Biochemist: The target is an EfeO-type cupredoxin-like domain-containing protein from an Eisenbacteria bacterium. Where does our antibody Fv sit on it?

Structural biologist: Across two loops, the neighboring strands and a bit of helix. Every structure and binding outcome here comes from computation rather than experiment.

Biochemist: The target sequence is: MRTRKWLGYGLMAAIAVLPLVACNRTHSNQTAGGEVHVDVTDKGFEPADVIIPAAQPVTLVMTRKTDQTCAKSVEFASLQKSYPLPLNQPIRIELPASQKGVLSYECGMHMLTGRVIVQ

The starting heavy chain (HC) and light chain (LC) are: VH: EVQLLESGGGLVQPGGSLRLSCAASGFTFSSHWMMWVRQAPGKGLEWVSSISRVGILTFYADTVKGRFTISRDNSKNTLYLQMNSLRAEDTAVYYCARLSEVGSSAIDYWGQGTLVTVSS VL: QSALTQPASVSGSPGQSITISCTGTSSDVGGFIGVSWYQQHPGKAPKLMIYDVSKRPSGVSNRFSGSKSGNTASLTISGLQAEDEADYYCSSADSNDNYVFGTGTKVTVL

Structure prediction before any mutation:
């Protein structure tokens, strides 16, 4: 069972299989310099992509909601850091002010990947 | 061309130690999780240990925890396995293995292996 | 963390299709984690044949296909050929970050 490959949409058509399209595209809640939240569920990182503003520090709050995941820890390779994610405990990860780009993180053996998109 | 070249195998007595090395070339070593996988003569594949791209996350099979240590030096493109307190059941061909960037937990390249023999 | 269960052997005649099963648990094969399949000829290192349940690496024949239902993954080899005679291992990872191989299946071409 492969989680979290999202499907492309060409255009917002009238009647749709819409589950993740309506108000929740590839973006979650955007917070200007505040907090963004990611849950780890049995489907992976939710949301798998979060958006933050460039040039502002942001706190990424990650909470593992399941034991059925590799994400007992996550690694941010570009930051050379890892963080344990104990069950049902929010973990605060301070992301320094960043230029536009993508900051990726992953768990065990490249099984799940999440992205922080800096715009 | 991707290459993984293991070295450091040999004959050792029970309780002894060996350090295996795996020299990587032909790809960006620091972009890949790496593994050690072993195969006892005439037996199946057994995962030994894994290490993350940066080297901060490490994982071990229960059969080797506390005795084996995986490490990497990304500046030298080299993966290591320090094996202590060796036992006869550690006798196997040890493969260096690269995890794919594309597939989830998929080993897309294997070295030729180095034989470790633990006997009295 | 027990090995994934595979049949010890499977055989078929040239041109036939065979299927190798790989049974785990809801924490590995049955979870979100991908399943891989490896072919190993005698005296050689294994070769990746299938990853992420059903995807083929470049250079692997489309005679090899993979699927999964519940806690069981399957490798199907269609159009069986003599060179397909080898040992085959499935693999997955479990929710405790253990990598696990199947017990192995010897494929014989009759």
């Amino acid at each position: 069972m492969r989680t979290r490959k999202w499907l492309g949409y060409g255009l917002m058509a009238a009647i749709a299989v819409l589950p993740l399209v309506a108000c929740n595209r590839t973006h979650s809640n955007q917070t200007a310099g505040g907090e963004v939240h990611v849950d780890v569920t049995d489907k992976g990182f939710e949301p798998a992509d979060v958006i933050i503003p460039a040039a502002q520090p942001v706190t990424l709050v990650m909470t593992r909601k399941t034991d059925q995941t590799c994400a007992k820890s996550v690694e941010f390779a570009s930051l050379q850091k890892s963080y344990p994610l104990p069950l049902n405990q929010p973990i605060r990860i301070e992301l320094p002010a960043s230029q536009k780009g993508v900051l990726s993180y992953e768990c065990g053996m490249h099984m799940l990947t999440g992205r922080v998109i800096v715009q | 061309e991707v290459q993984l070249l293991e070295s450091g195998g040999g004959l050792v007595q029970p309780g002894g130690s060996l350090r295996l090395s795996c020299a990587a070339s032909g790809f960006t070593f620091s972009s890949h999780w790496m593994m050690w996988v072993r195969q006892a003569p005439g037996k199946g594949l057994e995962w030994v240990s894994s290490i993350s791209r940066v080297g901060i996350l490490t994982f071990y099979a229960d059969t080797v925890k506390g005795r084996f240590t995986i490490s990497r030096d990304n500046s030298k493109n080299t993966l290591y396995l320090q094996m202590n307190s060796l036992r006869a059941e550690d006798t196997a061909v040890y493969y260096c293995a690269r995890l794919s960037e594309v597939g989830s937990s998929a080993i897309d390249y294997w070295g030729q292996g180095t034989l470790v023999t633990v006997s009295s | 963390q027990s090995a994934l269960t595979q049949p010890a052997s499977v055989s078929g005649s040239p041109g036939q299709s065979i299927t190798i099963s790989c049974t785990g648990t809801s924490s590995d094969v049955g979870g979100f984690i991908g399943v891989s399949w490896y072919q190993q000829h005698p005296g050689k290192a294994p070769k990746l044949m299938i990853y992420d349940v059903s995807k083929r690496p470049s250079g692997v024949s489309n005679r090899f296909s993979g699927s999964k239902s519940g806690n069981t993954a399957s490798l199907t080899i269609s159009g069986l050929q003599a060179e397909d005679e080898a040992d085959y291992y499935c693999s997955s990872a479990d929710s405790n970050d253990n990598y696990v191989f199947g017990t192995g299946t010897k494929v014989t071409v009759l």

Numbering is sequential along each chain, and residues without an HC or LC label are the target's. Each round modifies the parent, the best design so far.

Round one is HC Trp33→Phe in CDR-H1. The tryptophan hydrogen-bonds to Glu106 and lies against Gly108 and Met109. What does that do to the interaction?

Structural biologist: It is predicted to loosen greatly, leaving no reliable pose. Phenylalanine is smaller and lacks the indole NH, so both coverage and hydrogen bonding probably suffer.

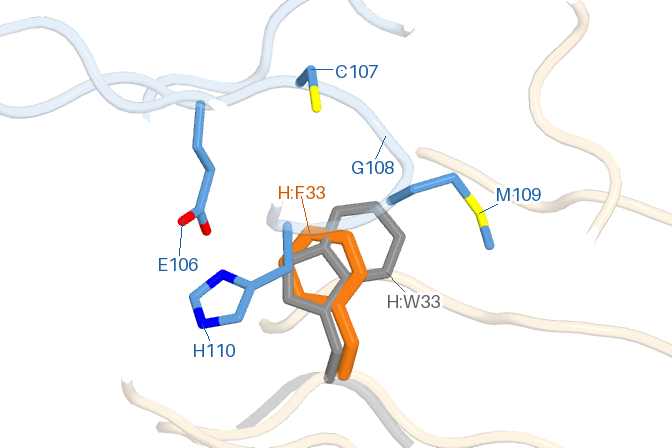
HC Trp33→Phe near target Glu106 to His110, with the old side chain gray, the new one orange and target residues blue. Each close-up shows one of several predicted models, with close polar atoms joined by dashes; a bond that most other predictions lack is treated as absent in the text.

Biochemist: Next is HC Ile56→Leu in CDR-H2, where isoleucine rests on Gln80 and Lys81. What is the impact on binding strength?

Structural biologist: Predicted strength increases, making this the parent. Leucine keeps those contacts, reaches Ser82 and adds a backbone hydrogen bond to Glu75. Branching farther from the backbone may let it settle against the strand.

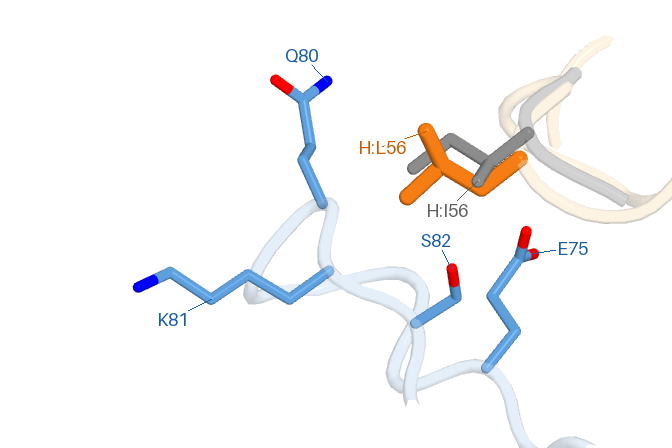
HC Ile56→Leu beside target Glu75, Gln80, Lys81 and Ser82.

Biochemist: HC Arg53→Ser replaces a CDR-H2 residue that salt-bridges Glu106, touches Ala77 and hydrogen-bonds to Glu75 and His110. Stronger, weaker or no change?

Structural biologist: Weaker, by prediction. Serine only grazes Glu75 and Glu106, and HC Leu56 loses its hydrogen bond. The loop probably suffers because no firm contact replaces arginine's.

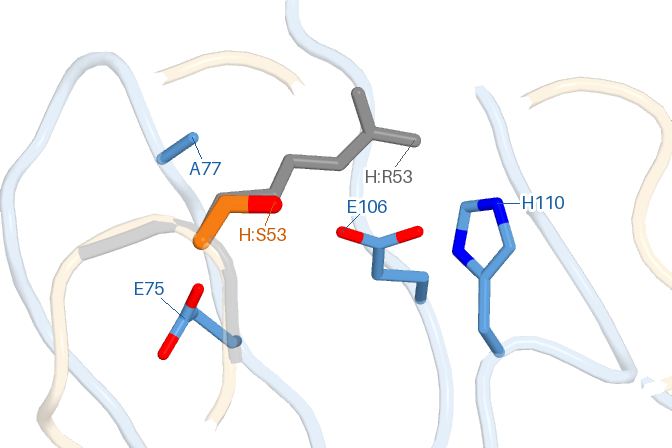
HC Arg53→Ser near target Glu75, Ala77, Glu106 and His110.

Biochemist: Now HC Leu56→Ile, Ser100→Gly and Ser104→Thr together. The leucine covers Gln80 to Ser82, while both CDR-H3 serines brush His110, and HC Ser104 also Met111. Does this strengthen or weaken binding?

Structural biologist: It is predicted to weaken it sharply, with no dependable pose. The reversal gives up leucine's advantage, but the starting design docks with isoleucine, so the CDR-H3 changes likely contribute.

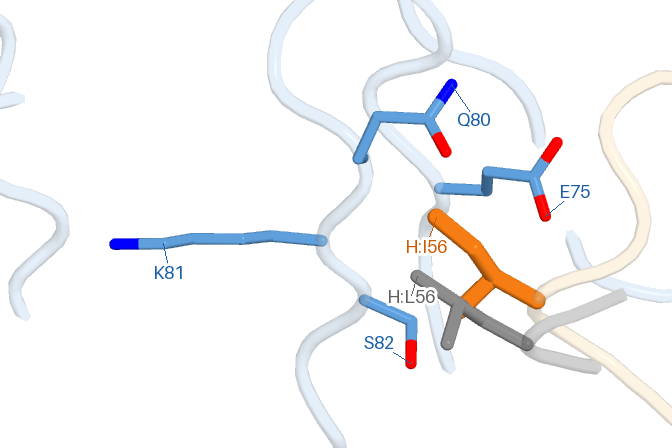
HC Leu56→Ile near target Glu75 and Gln80 to Ser82.

Biochemist: HC Leu99→Val comes with LC Asp97→Gly in CDR-L3. The old residues contact Met109 and Cys70, respectively. Does this variant bind more strongly?

Structural biologist: No, it appears comparable in the model, so the parent stays. Valine still meets Met109, while glycine leaves Cys70. Hydrogen bonds gained by HC Ser105 and LC Asn96 may compensate.

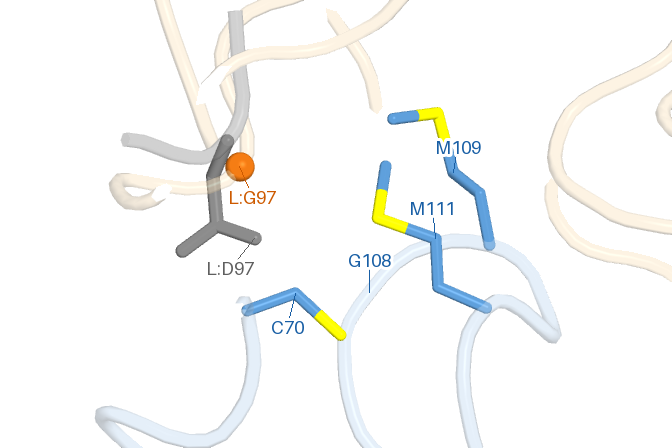
LC Asp97→Gly near target Cys70, Gly108, Met109 and Met111.

Biochemist: What do HC Leu99→Glu and LC Asn98→Trp do to the interaction? The leucine sits against Met109, which the asparagine scarcely reaches.

Structural biologist: They are expected to loosen it severely, and no convincing pose emerges. A carboxylate against hydrophobic methionine is probably costly, though the bulky tryptophan could also be responsible.

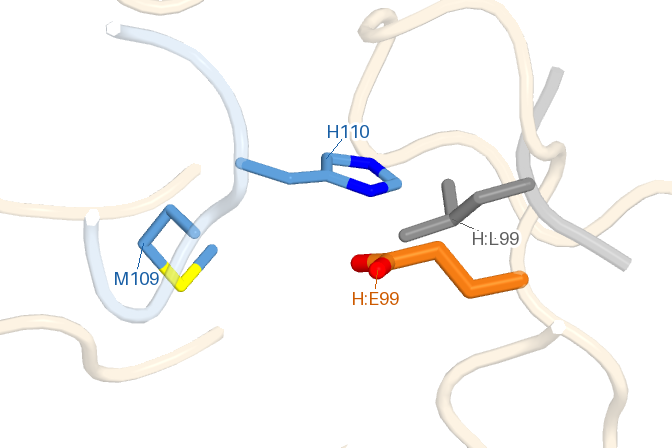
HC Leu99→Glu beside target Met109 and His110.

Biochemist: HC Ser104→Gln lengthens a residue that skims His110 and Met111. How does binding strength respond?

Structural biologist: Predicted strength is essentially unaffected, and we keep the parent. Glutamine leans on Met111 and hydrogen-bonds to its backbone, but those contacts bring no evident gain.

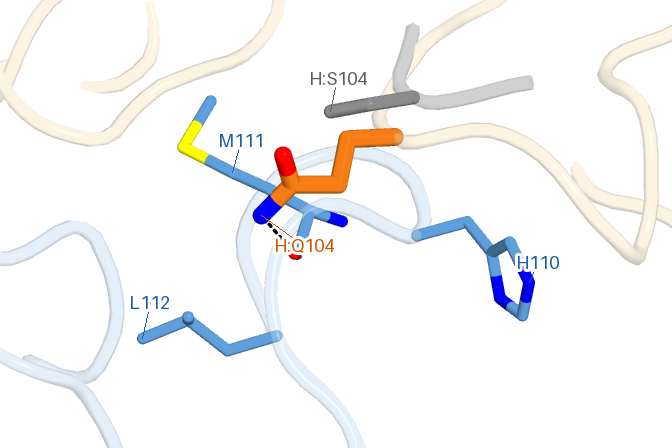
HC Ser104→Gln near target His110, Met111 and Leu112.

Biochemist: Take HC Leu99→Ile with HC Ser105→Pro. Leucine contacts Met109, and serine hydrogen-bonds to its backbone. Is this a stronger binder, a weaker one or neither?

Structural biologist: A stronger binder in the prediction, and both changes carry forward. Both new side chains press on Met109, while HC Trp33 and HC Arg53 gain packing against His110. Nonpolar surroundings should suit methionine, and proline may stiffen CDR-H3, but neither change can claim the credit alone.

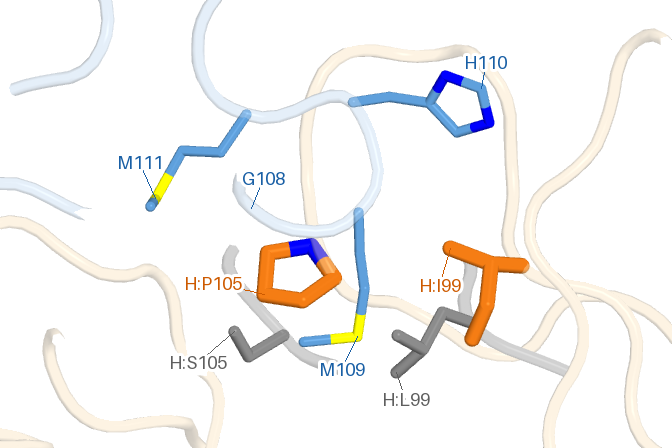
HC Leu99→Ile and HC Ser105→Pro beside target Gly108 to Met111.

Biochemist: HC Glu101→Asp shortens a CDR-H3 residue in faint contact with His110. Does it strengthen or weaken binding?

Structural biologist: Neither; predicted binding stays about the same, and the parent stands. Aspartate keeps the charge and only brushes His110, Met1 and Arg2, so little seems to be traded.

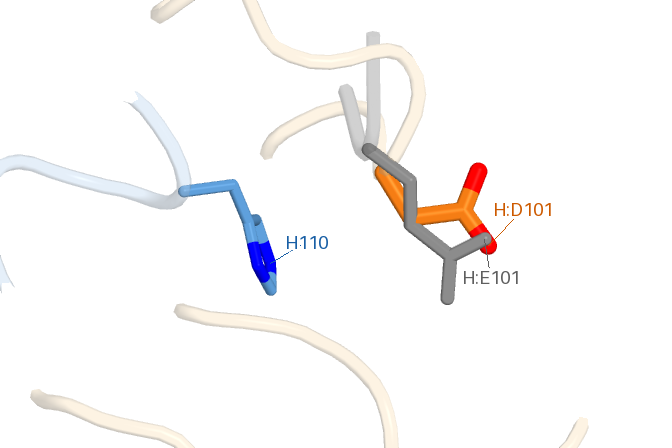
HC Glu101→Asp beside target His110.

Biochemist: In this parent, HC Ser104 just grazes Met109. Does HC Ser104→Trp bind more strongly?

Structural biologist: No, it appears to bind far more weakly, with no trustworthy pose predicted. Flexible glutamine is tolerated here in the earlier parent, so the large, rigid indole probably crowds the interface.

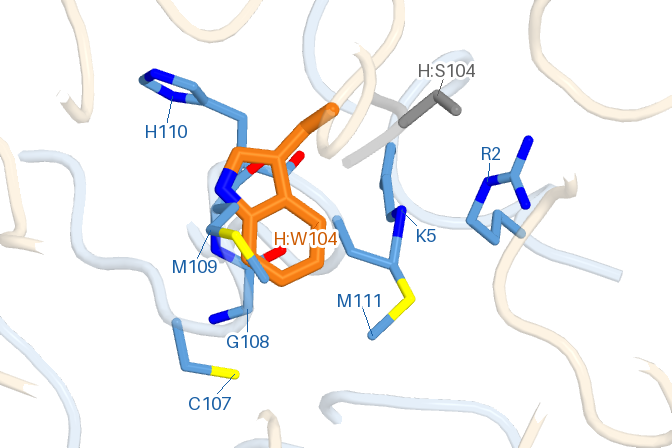
HC Ser104→Trp laid onto the parent's pose, near target Arg2, Lys5 and Cys107 to Met111.

Biochemist: Next come HC Trp33→Tyr, HC Gly103→Val and LC Asn96→Lys. Tryptophan hydrogen-bonds to Glu106 and His110 and covers Cys107 and Met109. Glycine skims His110 and Met111, and asparagine hydrogen-bonds to Lys72. What happens to the interaction?

Structural biologist: It loosens in the model. Tyrosine stays on the loop and bonds to the Cys107 backbone but misses Glu106, while valine and lysine find no lasting partner. Losing that bond or bringing a positive charge near Lys72 could each hurt.

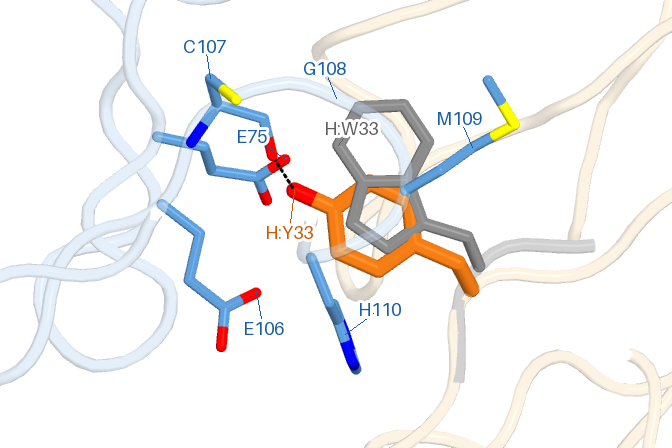
HC Trp33→Tyr near target Glu75 and Glu106 to His110.

Biochemist: HC Leu56→Ile now comes with LC Gly34→Met. Leucine bonds to Glu75 and covers Gln80 to Ser82; the CDR-L1 glycine has no stable contact. What is the effect on binding strength?

Structural biologist: Predicted strength falls steeply. Isoleucine loses Glu75 and Ser82, consistent with a preference for leucine. Methionine finds no steady target contact, though its bulk might disturb neighboring binder loops.

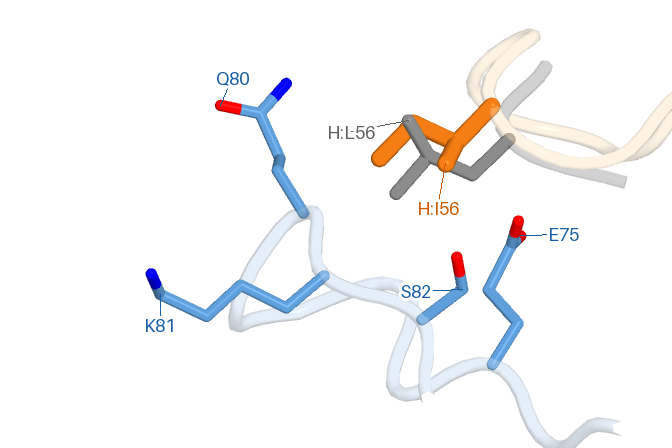
HC Leu56→Ile against target Glu75, Gln80, Lys81 and Ser82.

Biochemist: Consider HC Gly55→Ala with LC Tyr99→Leu. Glycine lightly touches Glu75, and tyrosine lies against Met109. Stronger, weaker or unchanged?

Structural biologist: A weaker binder is predicted. Alanine still only brushes Glu75, and leucine hardly reaches Met109. Aromatic rings pair well with methionine sulfur, so losing tyrosine is a plausible cause, although alanine could also strain CDR-H2.

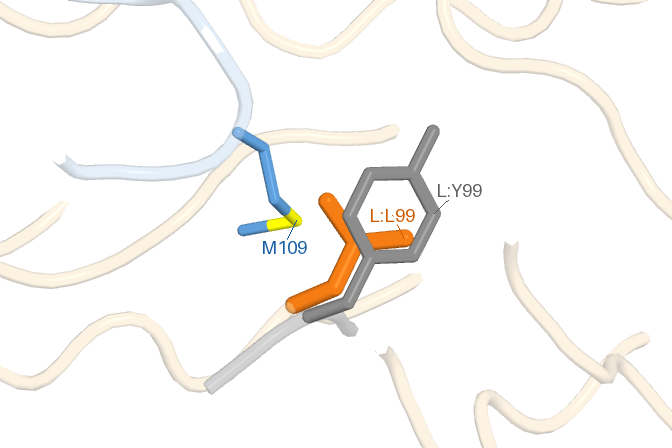
LC Tyr99→Leu beside target Met109.

Biochemist: Now HC Ser100→Ala, HC Glu101→Asp and LC Val29→Ala. Both HC residues graze His110, the serine also Met109, and the valine has no persistent contact. Do they strengthen or weaken binding?

Structural biologist: They are predicted to strengthen it, and all three enter the parent. HC Asp101 and HC Ile99 now rest on His110, HC Pro105 reaches Met111, and LC Ala29 brushes Gln68. Aspartate alone is neutral, so the alanines probably help, perhaps by letting the loops reseat.

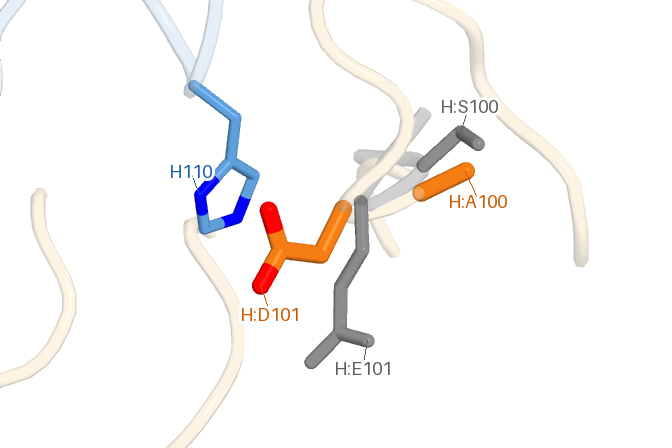
HC Ser100→Ala and HC Glu101→Asp beside target His110.

Biochemist: HC Leu56→Gly and HC Ile99→Val trim the residues covering Gln80 to Ser82, and Met109 and His110, respectively. Is binding stronger?

Structural biologist: No, modelled binding is weaker. Glycine makes backbone hydrogen bonds to Glu75 and Ser82 but cannot cover the strand, and valine keeps only Met109. HC Trp33 also loses His110. Reduced packing is the likely cost, though the pair can't be separated.

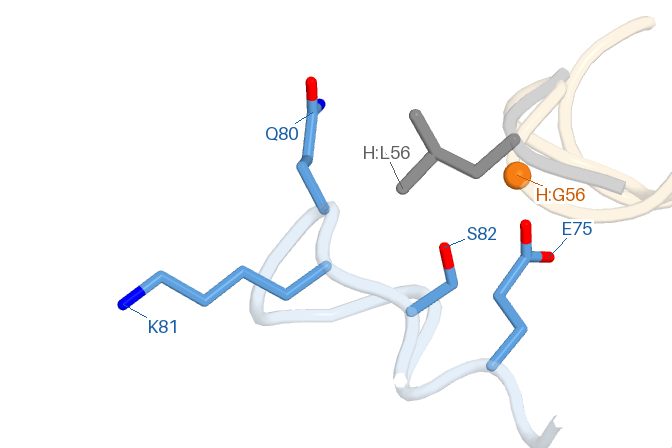
HC Leu56→Gly near target Glu75 and Gln80 to Ser82.

Biochemist: What does HC Arg53→Thr do to the interaction? Arginine still salt-bridges Glu106 and contacts Glu75, Ala77 and His110.

Structural biologist: Nothing notable; the predicted interaction holds, and the parent remains. Threonine hydrogen-bonds to Glu75, which serine fails to do in the earlier parent, and LC Ser95 regains a bond to Lys72. The salt bridge therefore seems dispensable here.

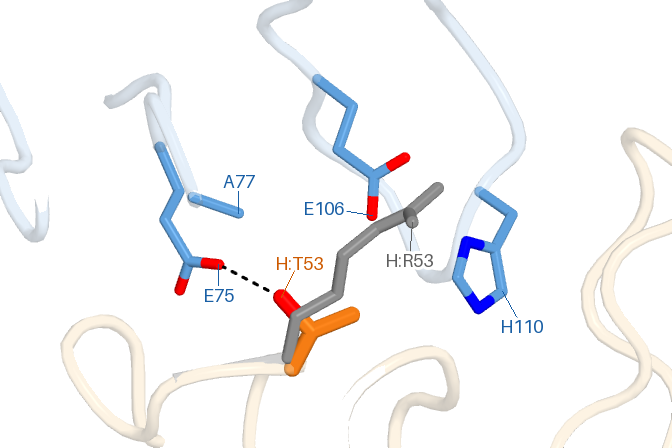
HC Arg53→Thr near target Glu75, Ala77, Glu106 and His110.

Biochemist: Which design is best overall?

Structural biologist: The one with HC Leu56, Ile99, Ala100, Asp101 and Pro105, plus LC Ala29. Its predicted binding is far better than the start's, with moderate confidence in the interface.

Its sequence is: VH: EVQLLESGGGLVQPGGSLRLSCAASGFTFSSHWMMWVRQAPGKGLEWVSSISRVGLLTFYADTVKGRFTISRDNSKNTLYLQMNSLRAEDTAVYYCARIADVGSPAIDYWGQGTLVTVSS VL: QSALTQPASVSGSPGQSITISCTGTSSDAGGFIGVSWYQQHPGKAPKLMIYDVSKRPSGVSNRFSGSKSGNTASLTISGLQAEDEADYYCSSADSNDNYVFGTGTKVTVL

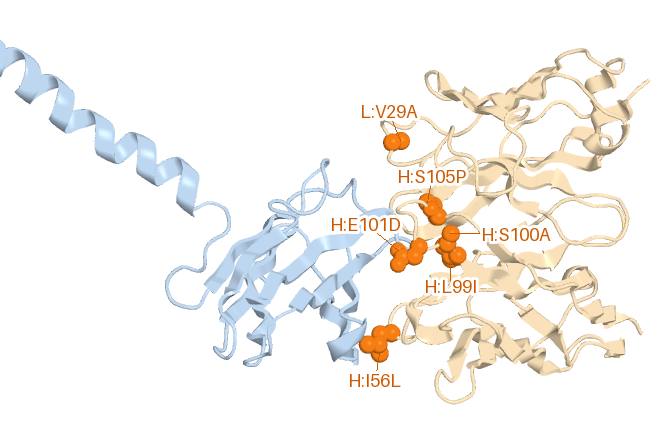
The whole final complex, with the target pale blue, the binder pale orange and side chains that differ from the start as orange spheres.

Biochemist: So what does this target want from a binder?

Structural biologist: The predictions favor a largely nonpolar cradle around Met109 and His110. That means tryptophan at HC 33, also bonding to Glu106, and probably isoleucine at HC 99, proline at HC 105 and an aromatic ring at LC 99. In CDR-H2 they favor leucine at HC 56, covering Gln80 to Ser82, and a residue at HC 53 that keeps a hydrogen bond to Glu75, as arginine and threonine do.

They argue against phenylalanine at HC 33, serine at HC 53 and tryptophan at HC 104. Less certainly, since these changes come in combinations, they discourage a charge at HC 99, glycine at HC 56 and lysine at LC 96, facing Lys72.